Nanobody substitutions against a glutathione S-transferase N-terminal domain-containing protein

The target is a glutathione S-transferase N-terminal domain-containing protein, or possibly one domain of it: MSDPAITLYRLQACPFCERVVRKLDAYDLDYRSRFVEPLHSKRNVVKRVSGKRTVPAIVDENTGVTMTESANIVQYLDATYGEGS

The starting nanobody, numbered sequentially along its chain, is: QVQLVESGGGLVQAGGSLRLSCAASGLTASLAFEGWFRQAPGKEREFVAAIFSGGNTSYADSVKGRFTISRDNSKNTQYLQMNSLKPEDTAVYYCAALLRRRSPYEPPYMYWGQGTQVTVSS

Modelled complex:
Amino acid sequence: MSDPAITLYRLQACPFCERVVRKLDAYDLDYRSRFVEPLHSKRNVVKRVSGKRTVPAIVDENTGVTMTESANIVQYLDATYGEGS
Amino acid sequence: QVQLVESGGGLVQAGGSLRLSCAASGLTASLAFEGWFRQAPGKEREFVAAIFSGGNTSYADSVKGRFTISRDNSKNTQYLQMNSLKPEDTAVYYCAALLRRRSPYEPPYMYWGQGTQVTVSS
């Protein structure tokens, strides 16, 4: 019925993307993967959404956050959906 | 109710500096996340910087080494020091704050400020 509130822009077999996937799965979050073009210069959709052609990129409609760079995304997911300290 | 008020925006020449402030009031719980996002005309809002409850910080690659986020807990105020400003930094800057959830079953709740304009002239 409802679309997932979280979208992850990613490539297949990308270790940085897989780190984010593991976090989303660990928190049992509902999300949609959008696979981008393998050729960096052709990644126009993720560029338009995030300002960069890099992956991973996440869009979280629960919070209004769009974020790139796997380390930043992992910290964001931990802060937002983790139990914290 | 929680309110976030930005200040410190304005017009500055390229290479200059500005310091943005975001004062929070009405907090009902501790904060898990505080940060800054920006939106240029015709573009999507993008992440700039964050400071987390443990003191760790994160930055977009485009601002690393030039911008510094910090927090004054006694004033419930966070700051974004912006140095070496470029015309590409021109945008409306929004502060954001996430209340720490009491349980994993609560939905996350992010508060957003109204935005402050930063214009960097070439």

All structures and changes in binding described here are predicted, not measured.

Trial 1 applies F52N/R100L to the starting design, the initial reference, and predicted binding is greatly reduced. In the reference, Phe52 in CDR2 rests against Gln75 and Ala79 on a target helix, while Arg100 in CDR3 only grazes the target's Ser85. The variant cannot be placed reliably on the target. Trading an aromatic ring for a small polar amide is the likelier cause, but the two substitutions are not separated here.

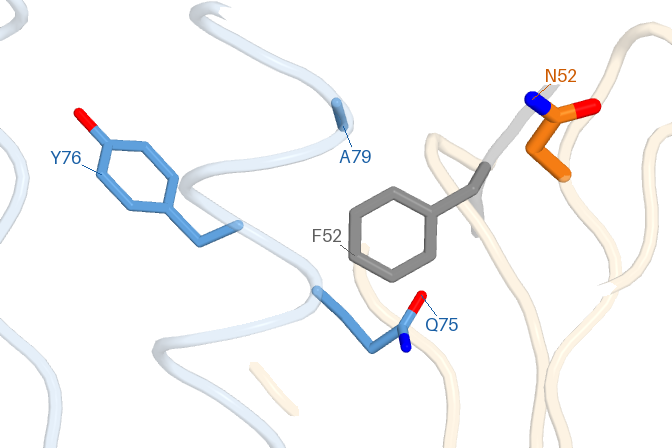
F52N beside target Gln75, Tyr76 and Ala79, with the old side chain in gray, the new one in orange and target residues in blue. In every panel, a dashed line is a polar contact in that particular model; the text follows the consensus of the predictions, so the two can differ.

Trial 2 makes F52Y, and computed binding goes up. Tyrosine keeps the ring's contacts with target Gln75 and Ala79 and adds one with Tyr76. The broader contact with the helix seems to outweigh the loss of a hydrogen bond from binder Ser58 to target Asn72. This variant becomes the reference.

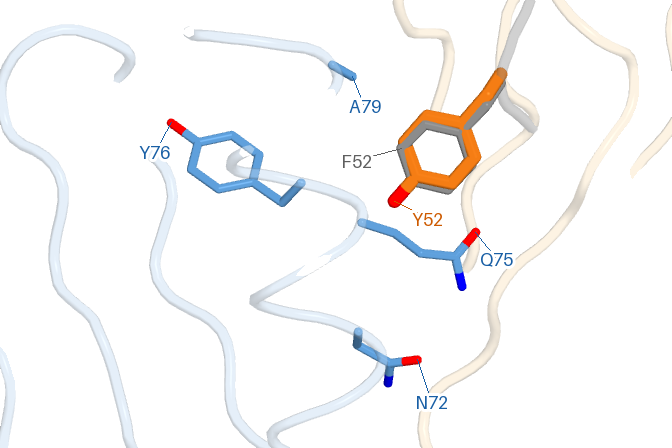
F52Y with target Asn72, Gln75, Tyr76 and Ala79.

In trial 3, R101L underperforms in silico. Arg101 in CDR3 hydrogen-bonds to the backbone of target Thr80 and Tyr81 and lies against Tyr81, whereas leucine holds no lasting contact. These residues end a helix, where free backbone carbonyls typically welcome a long, positively charged hydrogen-bond donor. Leucine offers neither the reach nor the polarity, and the reference is kept.

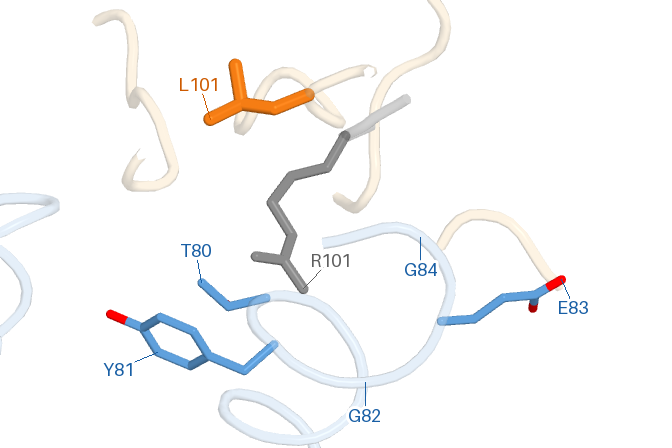
R101L near target Thr80, Tyr81 and Gly82.

Trial 4 tests G54N/Y109I, which is predicted to be neutral. Neither position 54 in CDR2 nor position 109 in CDR3 engages the target consistently, before or after. Binder Phe33 loses its contact with target Tyr76 at no evident cost. The pair is not carried forward.

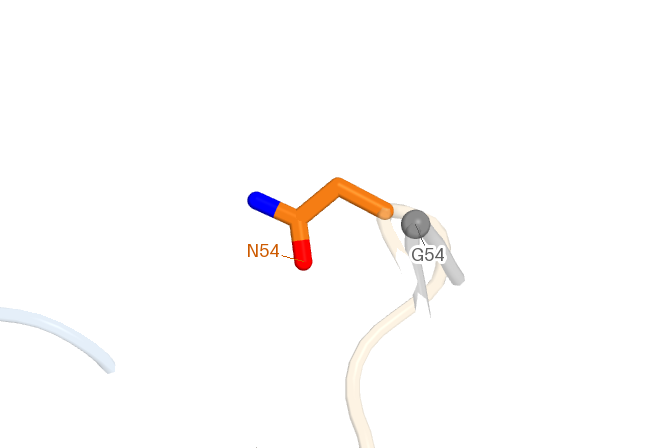
G54N, with no target residue near enough to be drawn.

With S30A/P104A in trial 5, predicted binding is essentially unchanged. Position 30 in CDR1 has no persistent target contact as either residue, and Ala104 in CDR3 merely brushes target Glu83. Both seem too peripheral for these small substitutions to matter, and the reference stands.

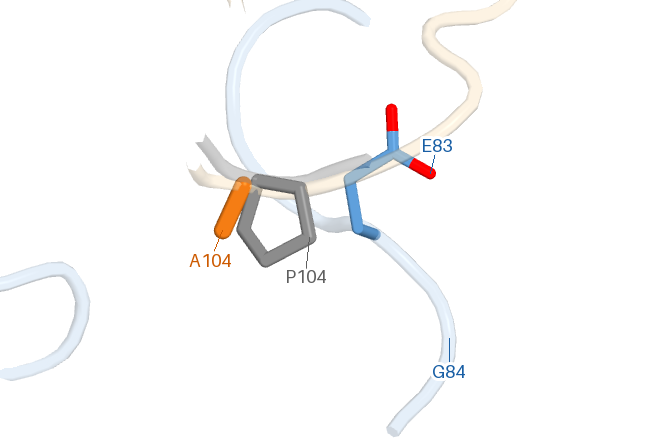
P104A near target Glu83 and Gly84.

Trial 6 introduces L98Y/S103N in CDR3, and the modelled interface deteriorates sharply. Leu98 sits against target Thr80, while Ser103 makes only a glancing contact with target Gly84. No dependable binding mode emerges for the variant. A bulky ring may not fit the space that leucine occupies, though a contribution from S103N cannot be excluded.

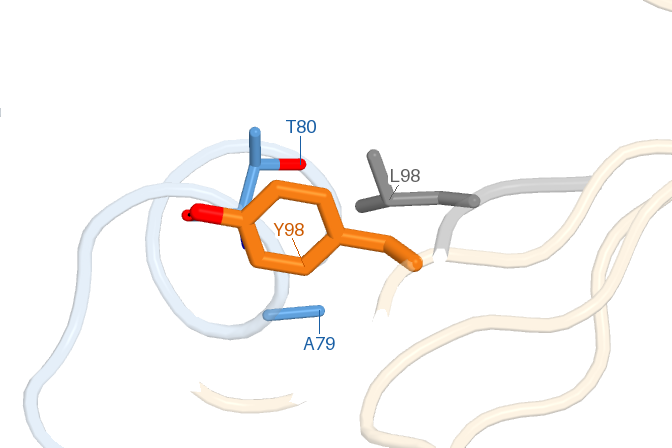
L98Y beside target Ala79 and Thr80.

A29S, in trial 7, leaves computed binding about level. This CDR1 position makes no sustained contact with the target as alanine or as serine, so the added hydroxyl has no apparent partner there. The substitution is not kept.

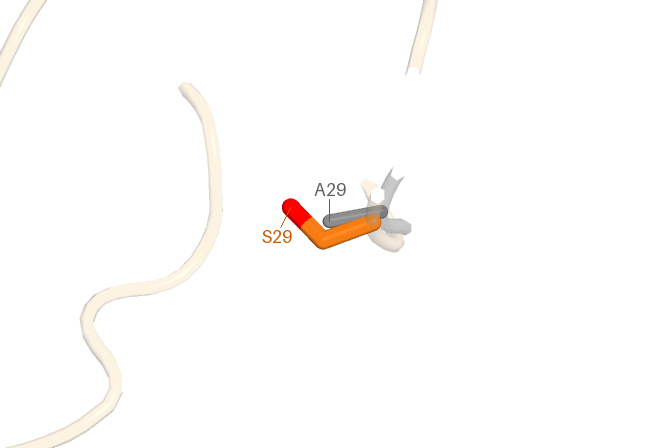
A29S, with no target residue within drawing range.

Trial 8 combines R100S/M110H and is predicted to be strongly deleterious. Arg100 only skims target Glu83 and Ser85, but Met110, also in CDR3, leans on Thr63 in a target loop. The variant's position on the target is left uncertain. A rigid, polar imidazole may be a poor replacement for flexible, nonpolar methionine, although either substitution could be responsible.

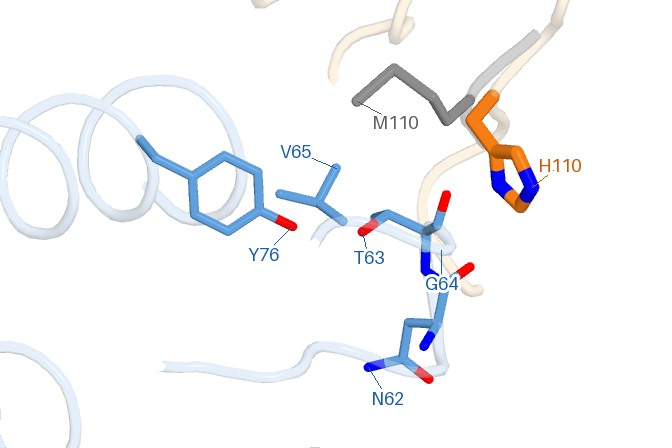
M110H among target Asn62, Thr63, Gly64, Val65 and Tyr76.

In trial 9, Y52L/R101A greatly reduces predicted binding. It removes both the ring that covers target Gln75, Tyr76 and Ala79 and the arginine that bonds to the backbone of target Thr80 and Tyr81. No credible complex results. Losing arginine was already costly in trial 3, so the share due to Leu52 is unknown.

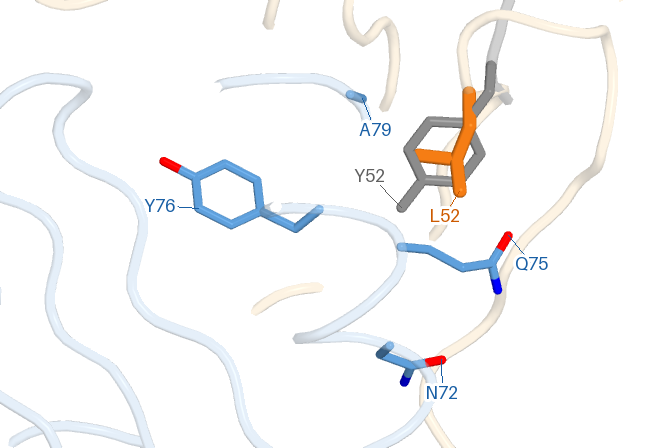
Y52L laid onto the reference pose, with target Asn72, Gln75, Tyr76 and Ala79.

Trial 10 makes F33M/S58T, and the modelled interface improves. In CDR1, Phe33 lay against target Tyr76, whereas Met33 only lightly touches Tyr76 and Ala79. In CDR2, Ser58 contacted target Asn72, and Thr58, with its extra methyl group, meets Gln75 instead. Two other binder residues gain contacts: Tyr52 hydrogen-bonds to the backbone of target Tyr76, and Leu98 reaches target Ala79. The pair may let the nanobody settle more closely against the helix, but neither substitution can be credited alone. Both join F52Y in the new reference.

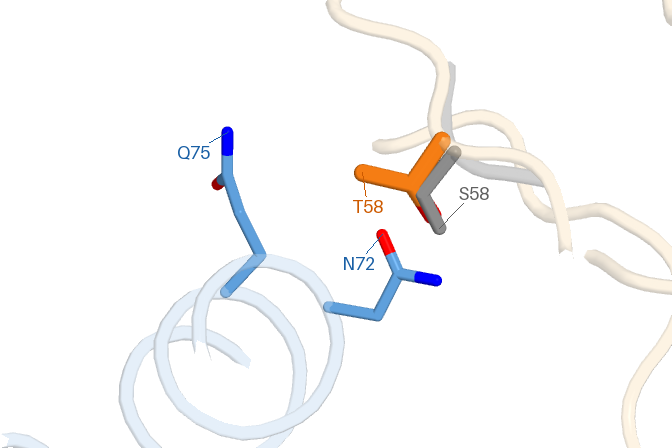
S58T beside target Asn72 and Gln75.

With N56Y/R101E in trial 11, computed binding goes down steeply. Asn56 in CDR2 is only marginally in contact with target Gln75, while Arg101 supplies the hydrogen bonds at the end of the target helix. The variant has no well-defined placement. Glutamate reverses the charge and cannot donate side-chain hydrogen bonds to carbonyls, a plausible explanation, though the larger residue at 56 may also interfere.

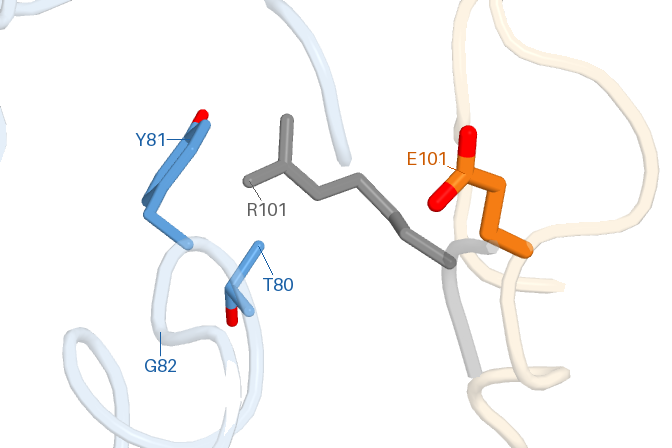
R101E laid onto the reference pose, near target Thr80, Tyr81 and Gly82.

Trial 12 is the reversion Y52F, which underperforms the reference in silico. Phenylalanine still meets target Gln75 and Ala79 but loses both the packing and the backbone hydrogen bond with Tyr76. Binder Thr58 trades its contact with target Gln75 for a hydrogen bond to Asn72, and binder Trp112 picks up target Val65, apparently without compensating. Together with trial 2, this shows a predicted benefit from the tyrosine hydroxyl in two different backgrounds.

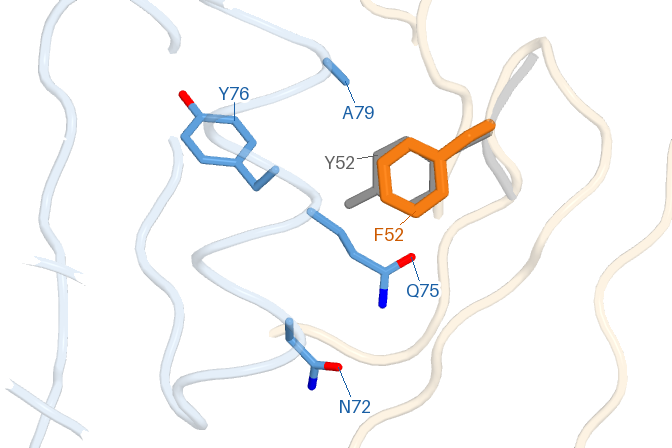
Y52F with target Asn72, Gln75, Tyr76 and Ala79.

In trial 13, L98V is predicted to be highly deleterious. Leucine spans target Ala79 and Thr80, while the shorter valine scarcely reaches Thr80. Binder Tyr52 also loses its packing and hydrogen bond with target Tyr76, and a new contact between binder Met110 and target Val65 does not make up the difference. Hydrophobicity alone seems insufficient at 98, where leucine's length and shape may help seat the rest of the interface.

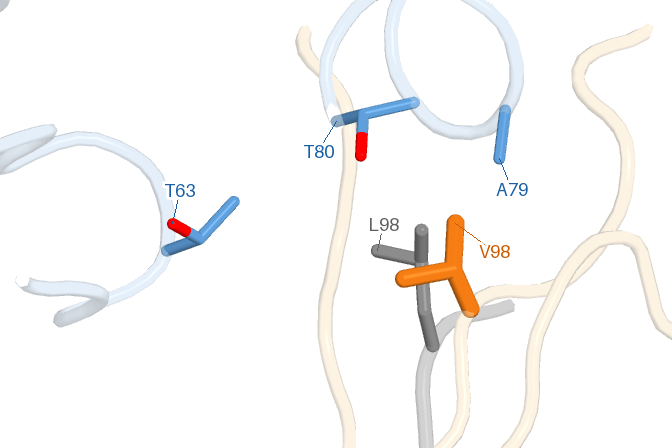
L98V with target Thr63, Ala79 and Thr80.

Trial 14 tries Y52I, and predicted binding is much reduced. Isoleucine retains target Gln75 and Ala79 but makes neither interaction with Tyr76, and binder Thr58 again shifts from target Gln75 to a hydrogen bond with Asn72. The contacts resemble those of Phe52, so they do not explain the larger loss. A flat ring may simply cover this helix face better than a branched aliphatic group.

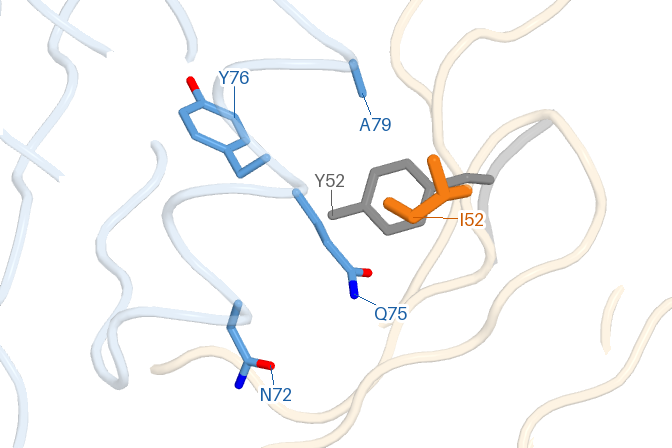
Y52I beside target Asn72, Gln75, Tyr76 and Ala79.

Under R101Y/P104I in trial 15, the modelled interface deteriorates markedly. Tyr101 still lies against target Tyr81, but in place of arginine's hydrogen bonds it has only a main-chain bond to Thr80. Ile104 gives up proline's faint contact with target Glu83. Binder Arg100 gains target Gly84, yet binder Tyr52 loses its hold on target Tyr76 and binder Leu98 parts from target Ala79. The disturbance therefore extends beyond CDR3, and it could stem from either substitution.

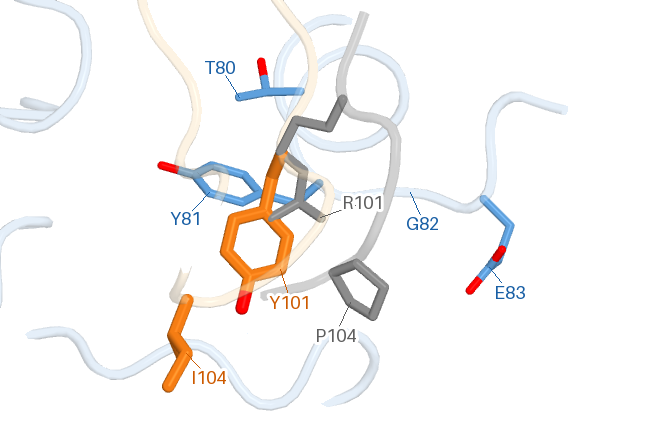
R101Y/P104I with target Thr80, Tyr81, Gly82 and Glu83.

Trial 16 makes Y52N alone, and computed binding goes down by a wide margin. Tyrosine's contacts with target Gln75, Tyr76 and Ala79 give way to a model with no trustworthy binding mode. Asparagine can form hydrogen bonds but is probably too short and polar to stand in for the ring. This supports the suspicion that position 52 drove the result of trial 1.

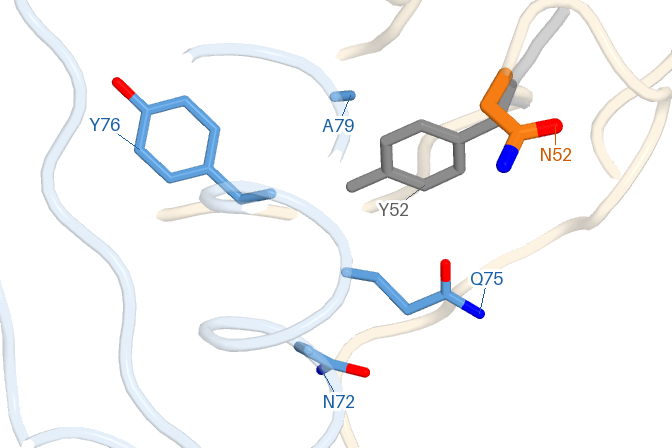
Y52N laid onto the reference pose, with target Asn72, Gln75, Tyr76 and Ala79.

L98P, in trial 17, underperforms heavily in silico. Proline keeps target Thr80 but loses Ala79. Binder Arg101 exchanges its hydrogen bond to the backbone of target Thr80 for one to that of Tyr27, and the framework residues Glu44 and Trp112 lose their packing with target Val49 and Gly64, respectively. Binder Met33 and Thr58 gain contacts with target Tyr76 and Asn72, evidently too little to compensate. Proline is shorter than leucine and constrains the backbone, so it may reshape the base of CDR3.

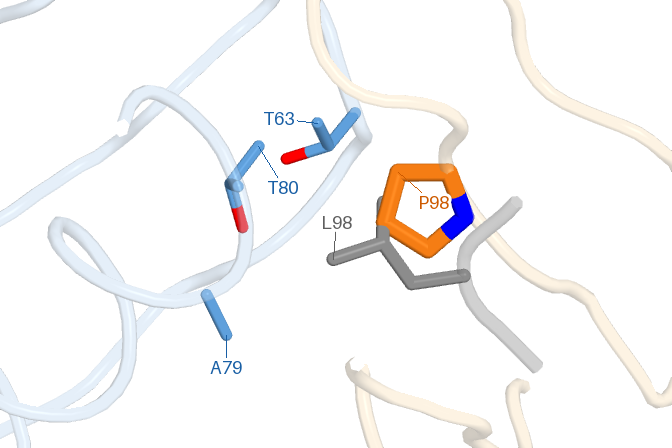
L98P with target Thr63, Ala79 and Thr80.

Trial 18 pairs S103Y/P108F in CDR3, and predicted binding is severely reduced. Ser103 is at the fringe, near target Glu83, but Pro108 nestles among target Asn62, Thr63, Thr80 and Tyr81, between a loop and the helix end. The variant cannot be positioned with confidence. Phenylalanine may overfill this niche, although the pair does not isolate its effect.

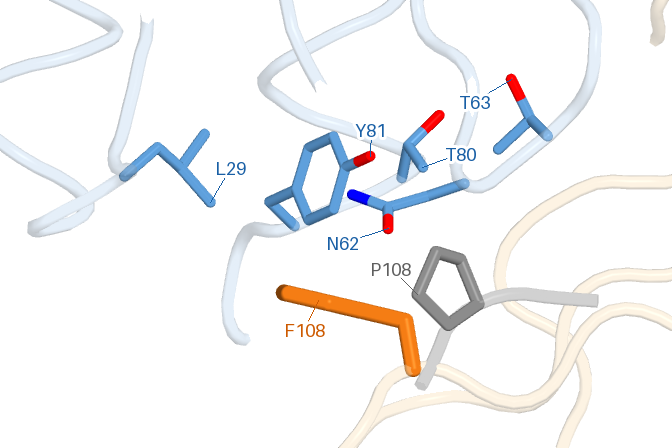
P108F among target Leu29, Asn62, Thr63, Thr80 and Tyr81.

In trial 19, P108L by itself is predicted to be strongly deleterious. Where proline fits against target Asn62, Thr63, Thr80 and Tyr81, leucine yields no reliable complex. Both replacements tried here are hydrophobic and larger than proline, which suggests that its compact shape, its restraint on the loop, or both are needed.

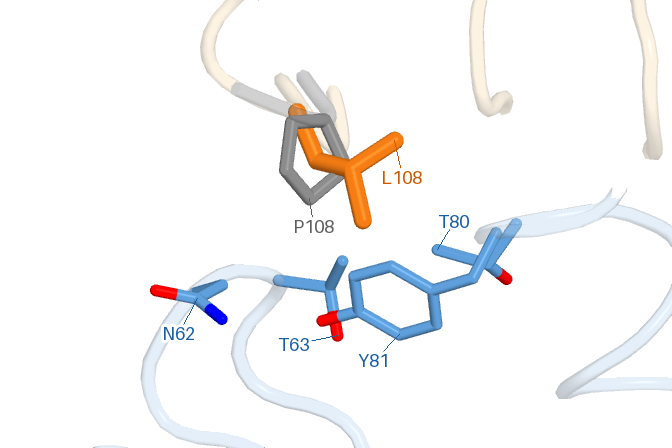
P108L laid onto the reference pose, among target Asn62, Thr63, Thr80 and Tyr81.

The best design overall is the reference from trial 10, carrying F33M/F52Y/S58T. Its predicted binding is greatly improved over the start, and its interface is modelled with moderate confidence. Its sequence is: QVQLVESGGGLVQAGGSLRLSCAASGLTASLAMEGWFRQAPGKEREFVAAIYSGGNTTYADSVKGRFTISRDNSKNTQYLQMNSLKPEDTAVYYCAALLRRRSPYEPPYMYWGQGTQVTVSS

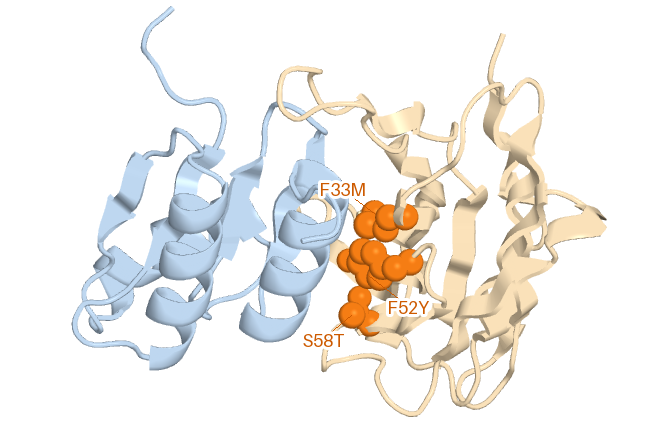
The whole final complex, with the target in pale blue, the binder in pale orange and side chains that differ from the start as orange spheres.

The predictions favor a binder that holds the target helix from Asn72 to Tyr81 through a few well-fitted side chains. Binder position 52 wants an aromatic ring, preferably tyrosine, which covers target Gln75, Tyr76 and Ala79 and bonds to the Tyr76 backbone. Position 98 prefers leucine against target Ala79 and Thr80, position 101 arginine for the backbone at the helix end, and position 108 compact proline between that end and the target's Asn62–Thr63 loop. Met33 and Thr58 are favored as a pair.

Further modelled contacts come from binder Phe37, Phe47, Met110 and Trp112 along the target stretch from Thr63 to Met67, from Glu44 at target Arg48 and Val49, and from Tyr59 and Asp61 at target Asn72 and Glu69. None was varied alone, so their needs are less certain. The substitutions tried at 29, 30, 54 and 109, along with P104A, make little predicted difference. The changes to avoid, on these predictions, are removing the ring at 52, shortening Leu98, replacing Arg101 with a residue that cannot supply its hydrogen bonds, and putting a larger side chain at 108.